Shaping a minibinder against arsenate reductase

A lysine closes the chain of arsenate reductase, and it marks one edge of our binding site. Nearby lie the last helix and a valine-bearing strand, with another helix across the way. The binder is a 94-residue helical protein that meets this surface with its second and third helices.

Target sequence: MIVYGIPNCNTVKKAMTWLTDNGFKPEFHNFKKSGITAAKLHEWCAVFGWEKVLNKKGTTWRTLSPEQQAAVVDEESAVQLLLETTSAIKRPIVEVDDKAVLISFDEAQYQSVLK

Starting binder: NEQLERARRRFQRMSRRERRMMKEMLKMQASMLRKMISRLLQLVAQLRQRLQQGGLGGRERRQVQMQLQMAKRQFKMVVGMAHFVAAQIRLLSQ

Modelled complex:
Amino acid sequence: MIVYGIPNCNTVKKAMTWLTDNGFKPEFHNFKKSGITAAKLHEWCAVFGWEKVLNKKGTTWRTLSPEQQAAVVDEESAVQLLLETTSAIKRPIVEVDDKAVLISFDEAQYQSVLK
Amino acid sequence: NEQLERARRRFQRMSRRERRMMKEMLKMQASMLRKMISRLLQLVAQLRQRLQQGGLGGRERRQVQMQLQMAKRQFKMVVGMAHFVAAQIRLLSQ
């Protein structure tokens, strides 16, 4: 089990706490420190849709110019932005057996998918 | 990955026009698989809620539990299909 995200994010902390409390031992991937591949981003977009993988509610997205925001219209343009601006990736992403199964944190969804 | 290698060999035999058409078909498949994932998550949530609310007889409760396990298996399968489709799209983009 691998959890992708940023360690200082409250949602990531909630997910990691729930996982450890429920007997999981997730490996953590800090994509601000270790980066992320285009292949991984495309896999996540295939499961969740690029609109869910792109975090438009954060300050990272809001600080982009209107031209930069308008340029993001599909999976390819979203992936290009996210490769250069990993703080705009919706987090955490939970992978089991190299397959993304959960995005963000919702306790009921985690219980339904993981238990 | 043997399935992905078989897809790679199949794509290499295609013309550029055929690969382009295949890529568009795979993108439509990915969209459909995402909708299936969303529906399966909703079904799993509904079945869990039904078990939590009570009022089910023993036989009915066992049937709902079986439906929940089947929905979870279908969810895992469809997620796996979405990952495979994504990998194929990337092969056609090289």

Every structure and binding outcome here comes from prediction, and nothing has been measured. Each mutant is compared with the parent sequence, meaning the best design so far. Swaps are always in the binder, and target residues are labelled as such.

The first mutant is F75M+A82Q, both in the third helix. F75 rests on target V101 and V113, while A82 grazes target A46 and V47. The predicted effect is that binding gets much weaker. No reliable bound arrangement emerges, so we cannot tell whether losing the ring or adding a polar group matters more.

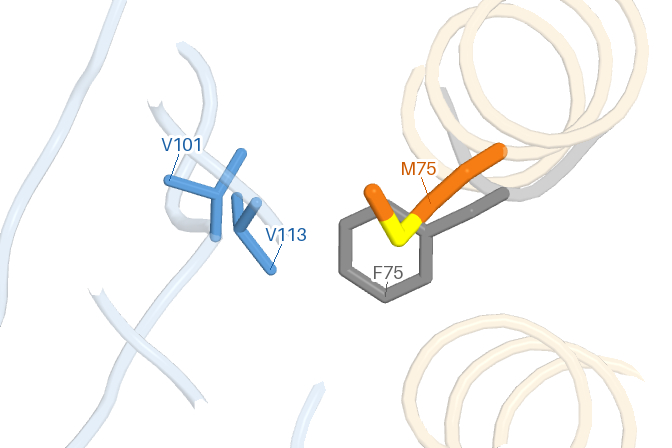
F75M beside target V101 and V113, with the old side chain gray, the new one orange and target residues blue. Dashes in these pictures mark polar contacts in a single prediction; a bond that most other predictions lack is treated as absent in the text.

Next is V44A+K76F. V44, in the second helix, leans on target S112, and K76 has no lasting contact. Against the target, this makes for a much better predicted binder. F76 joins F75 on target V101 and V113, A44 only brushes S112, and binder L41 reaches target Q109. Covering greasy valines with a ring plausibly helps, though the swaps come together. Both enter the parent sequence.

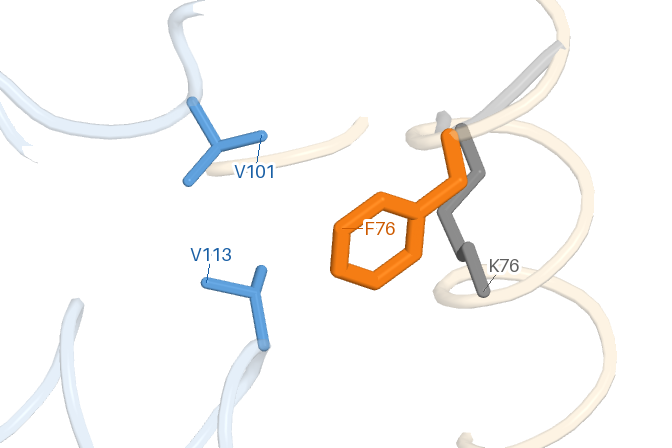
K76F with target V101 and V113.

F76Q+R90M changes that ring and an arginine lying against target H42. If we introduce it, we expect far looser binding. M90 touches target A39 and H42, but Q76 leaves the valines, and binder R48 loses its hydrogen bond to the target K115 backbone. Lost nonpolar cover and lost charge are both possible causes.

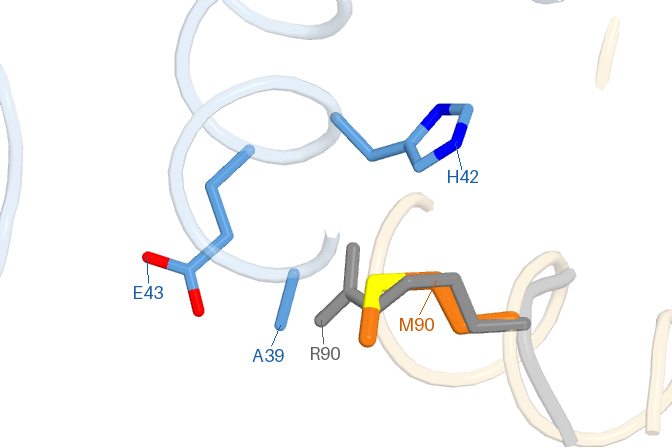
R90M with target A39, H42 and E43.

In Q52H+F75W, the old Q52 hydrogen bonds to target Q111 and F75 covers the valine pair. This variant is modelled as a much weaker binder than the parent sequence. H52 loses the bond, and binder R90 leaves target H42. W75 still meets both valines, but its bulk may shift how the binder sits.

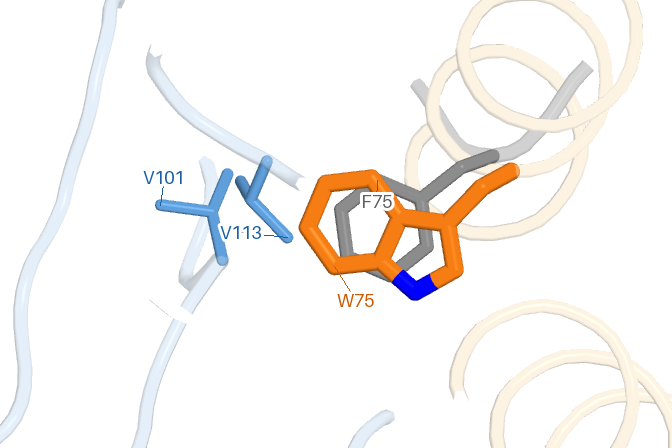
F75W with target V101 and V113.

L41Q+A82I replaces a leucine touching target L102 and Q109 and the alanine near target A46 and V47. With it, the binder is predicted to grip worse. Q41 only skims the surface. I82 settles on A46 and V47, but binder I37 loses V47, so the larger side chain may be displacing a neighbour.

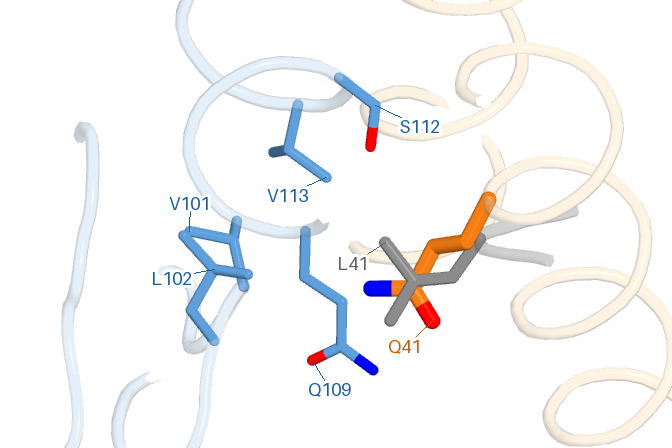
L41Q with target V101, L102, Q109, S112 and V113.

A44V+F75Y alters the alanine near target S112 and the ring on target V101 and V113. When you put it into the binder, predicted affinity holds. V44 regains S112, and Y75 keeps both valines while hydrogen bonding to the V101 backbone, though binder Q52 loses its bond to target Q111. Both swaps seem tolerated, and neither is kept.

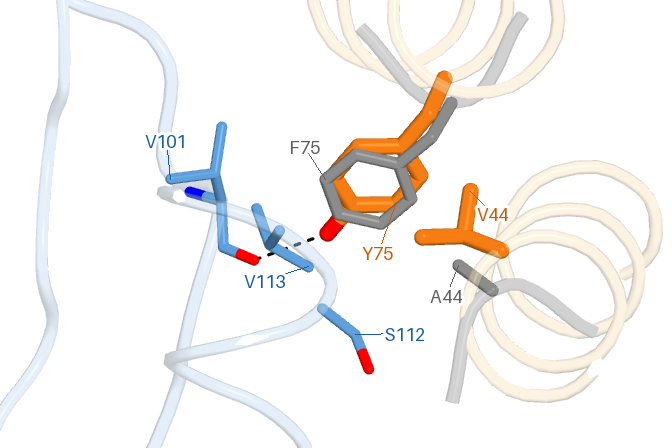
F75Y+A44V with target V101, S112 and V113.

Now take K72L+F76W. K72 lies along target S112 and V113 and hydrogen bonds to the target K115 backbone, while F76 sits on the valines. The likely effect is that binding gets far weaker. W76 extends to target V96, but L72 cannot make the lysine's bond, and binder R48 also lets go of K115. Releasing the target's tail may outweigh the added contact.

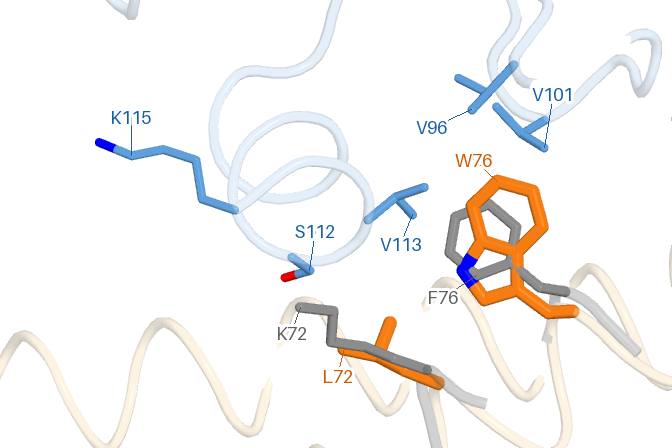
F76W+K72L with target V96, V101, S112, V113 and K115.

K72M+A86Y changes the same lysine and an alanine just reaching target H42 and A46. This makes for a much worse binder in the model. M72 retains target S112 and V113 without the hydrogen bond. Y86 presses against target H42, E43 and A46, and binder R90 loses H42, which suggests crowding.

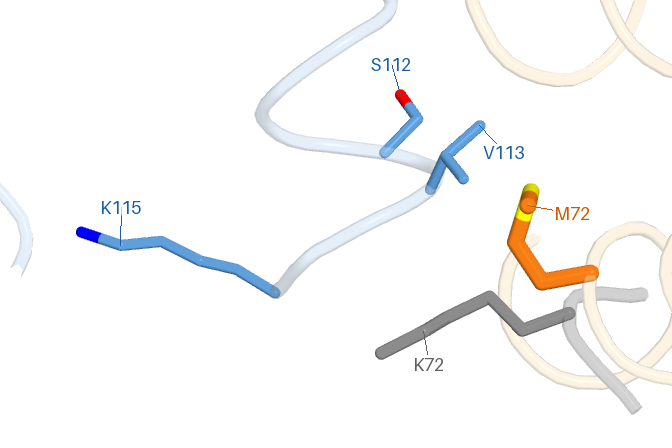
K72M with target S112, V113 and K115.

In L68D+F76V, the old L68 brushes target S112 and F76 covers the valines. If we introduce these swaps, we expect much looser binding. D68 hydrogen bonds to S112, but V76 has no lasting contact and binder V79 loses target V47. Valine is nonpolar but probably too short to bridge this gap.

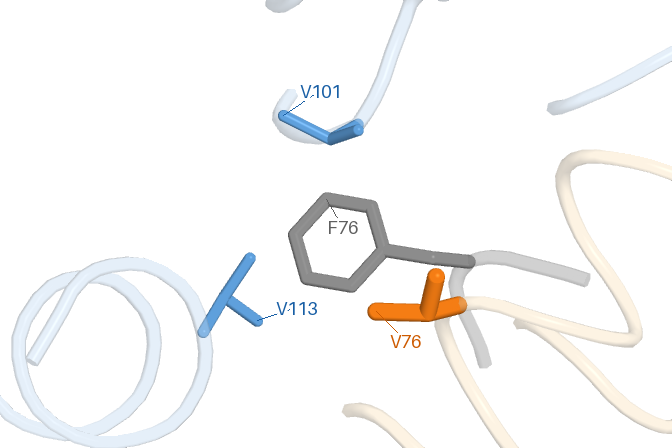
F76V with target V101 and V113.

R48N+A86S replaces an arginine that touches target Q111 and S112 and bonds to the Q111 and K115 backbones, plus the alanine near target H42. The variant is predicted to be a stronger binder than the parent sequence. N48 keeps the packing without those bonds, and S86 touches only lightly. Binder L41 gains target V113 and binder A45 gains target Q109, so the second helix may sit more snugly. Both swaps carry forward.

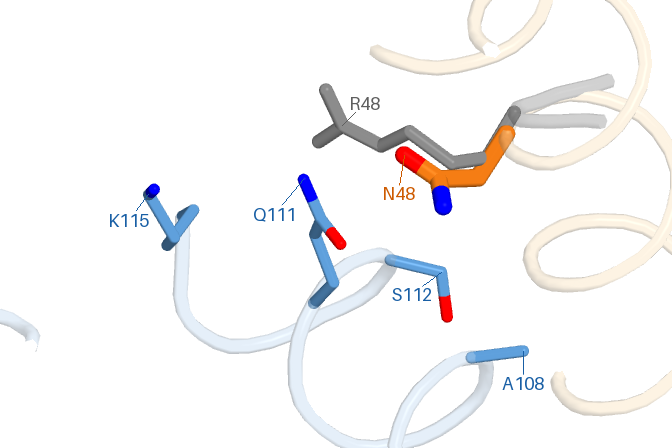
R48N with target A108, Q111, S112 and K115.

F11Y+Q52D involves F11, off the interface in the first helix, and Q52, which now only grazes target Q111. With it, the modelled binder grips about the same. Both new residues stay just as uninvolved, which probably explains why. The parent sequence stands.

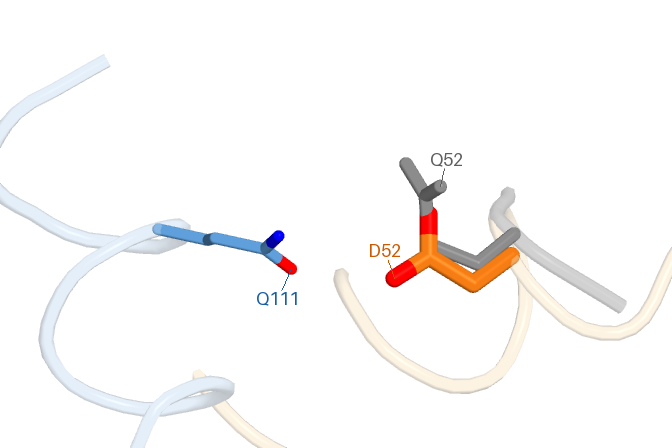
Q52D with target Q111.

In A82L+R90Q, the old A82 skims target A46, while R90 lies on target H42 and forms a salt bridge with target E43. When you put these in, predicted affinity falls sharply. Q90 hydrogen bonds to H42 but has no charge for E43. L82 meets target A46 and V47, and binder I37 again loses V47. Either change could be responsible.

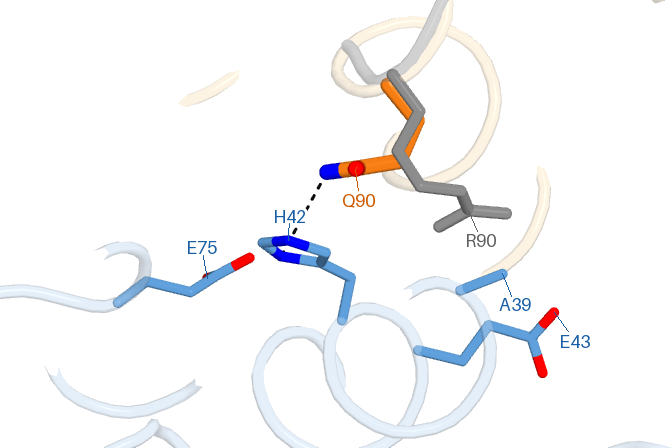
R90Q with target A39, H42, E43 and E75.

N48E+F76Y changes the asparagine against target Q111 and S112 and the ring on the valines. The likely effect is that binding gets neither stronger nor weaker. Both positions keep their partners, and Y76 adds a hydrogen bond to the target V113 backbone. That bond may only repay the cost of taking a hydroxyl out of water. Neither swap is kept.

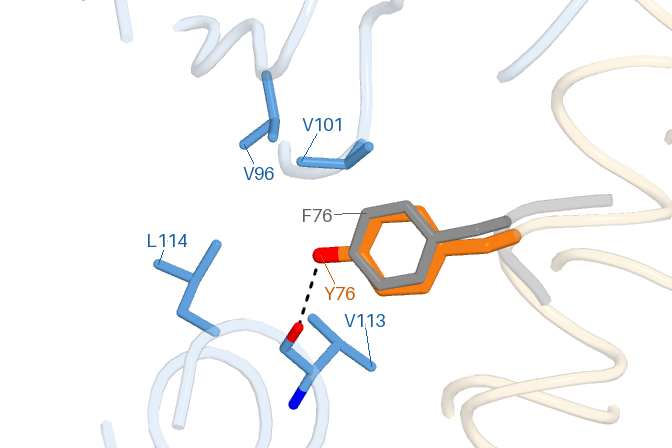
F76Y with target V96, V101, V113 and L114.

Next comes A45V+H83Q. A45 touches target A108 and Q109, while H83 lies against target E43 and K99 and bonds to the target A100 backbone. The pair makes for a better predicted binder. V45 keeps the same partners, and Q83 touches target E43 and V47 while bonding to the backbones of both D98 and A100. Binder F76 spreads onto target V96 and K99. Glutamine's flexible amide may suit this stretch of backbone, though valine could contribute too. Both join the parent sequence.

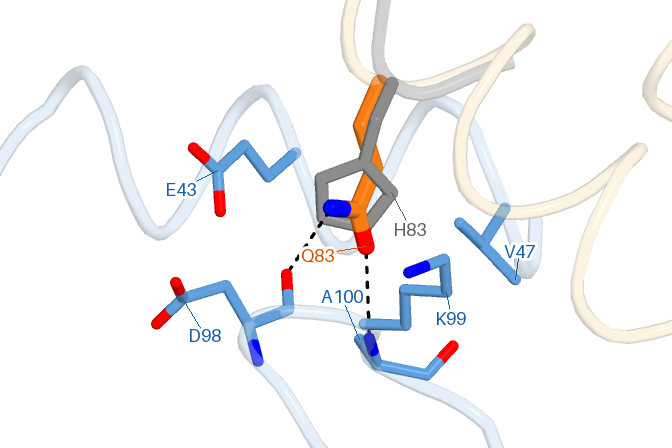
H83Q with target E43, V47, D98, K99 and A100.

L41I+S86L replaces the leucine on target Q109 and a serine now bonded to the target H42 backbone. If we introduce it, the model shows looser binding. I41 adds target V113. L86 trades the bond for contact with target H42, E43 and A46, and binder Q83 loses E43 and V47. As with tyrosine, bulk at 86 may disturb its neighbours.

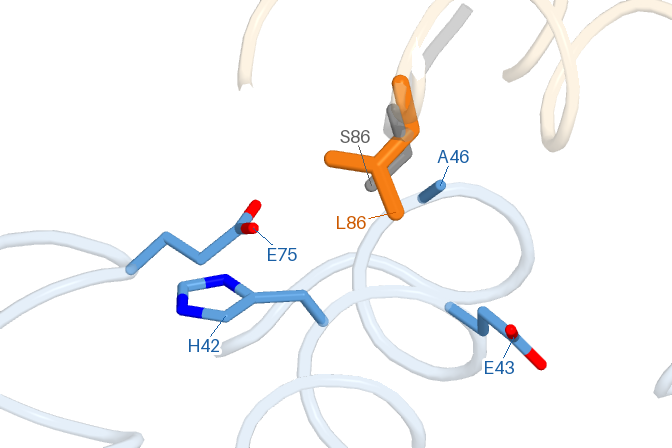
S86L with target H42, E43, A46 and E75.

L41Q+K72Y changes that leucine again, along with the lysine bonded to the target K115 backbone. This variant is computed to be a far weaker binder than the parent sequence. Q41 makes only glancing contact, and Y72 lies against target V113 and K115 without the hydrogen bond. The loss of that bond is again a suspect.

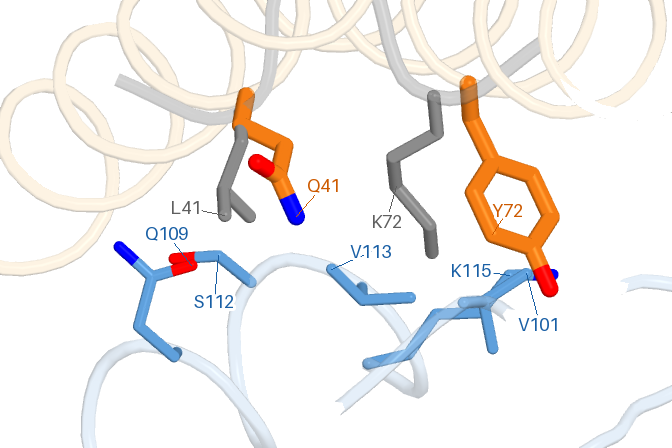
K72Y+L41Q with target V101, Q109, S112, V113 and K115.

L41Q+L68H replaces the leucines that touch target Q109 and graze target S112, respectively. With it, the binder is predicted to grip about the same. Q41 again sits loosely, while H68 rests on S112 and bonds to its backbone. Unless H68 is compensating, L41Q costs little, which points toward A82I and K72Y in the earlier pairings. The parent sequence stays.

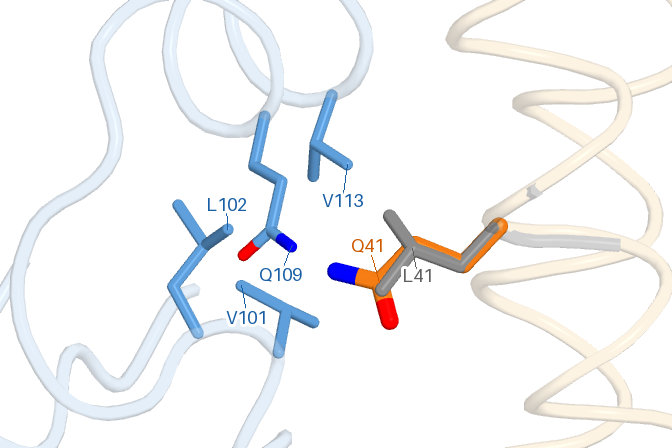
L41Q with target V101, L102, Q109 and V113.

In N48R+F76E, the old N48 touches target S112, and F76 spans target V96, K99, V101 and V113. When you put these in, predicted affinity holds. R48 recovers its bonds to the target Q111 and K115 backbones, while E76 only brushes K99. Those bonds may offset the missing ring, but the contacts do not fully explain why losing it is tolerated here. Neither swap is kept.

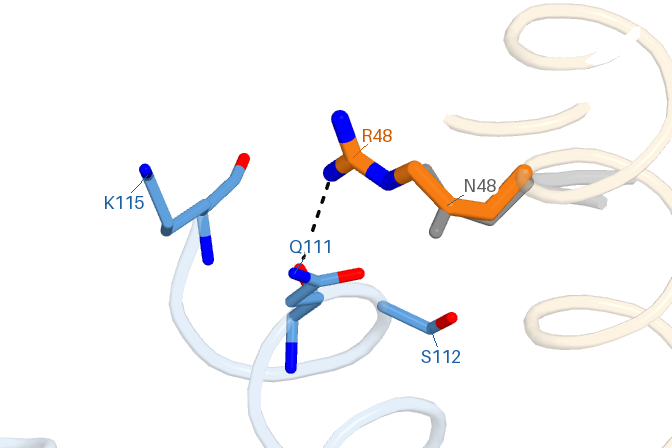
N48R with target Q111, S112 and K115.

The best design overall is the A45V+H83Q mutant, which also carries V44A, K76F, R48N and A86S. It is predicted to bind far better than the start, with a confidently modelled interface.

Final binder: NEQLERARRRFQRMSRRERRMMKEMLKMQASMLRKMISRLLQLAVQLNQRLQQGGLGGRERRQVQMQLQMAKRQFFMVVGMAQFVSAQIRLLSQ

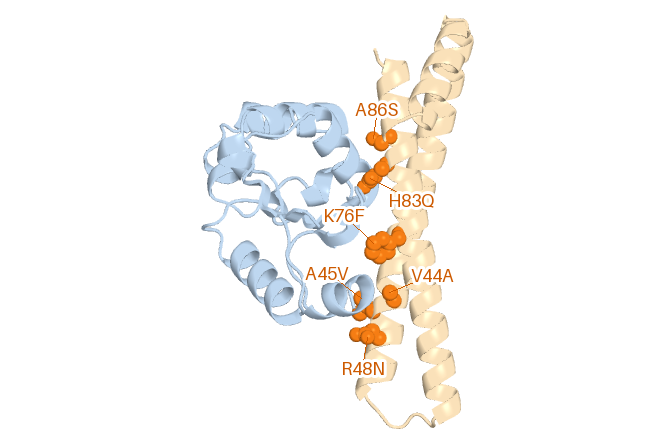
The final complex, with the target pale blue, the binder pale orange and side chains that differ from the start as orange spheres.

So what does this target want? With every swap tested in a pair, the lessons are inferences. The predictions favor phenylalanine or tyrosine at binder positions 75 and 76, over target V101 and V113, although one background tolerates glutamate at 76. They favor lysine at 72 for the target's terminal backbone, glutamine at 83 for the backbone of target D98 and A100, and arginine at 90 beside target H42 and E43. Binder R34, I37 and V79 cover target V47, while valine at 45 and asparagine at 48 suit the target's last helix.

The predictions also favor keeping binder positions 82 and 86 small. They argue against tryptophan at 75 or 76 and against trading K72 or R90 for uncharged residues, since every mutant that does any of these fares worse.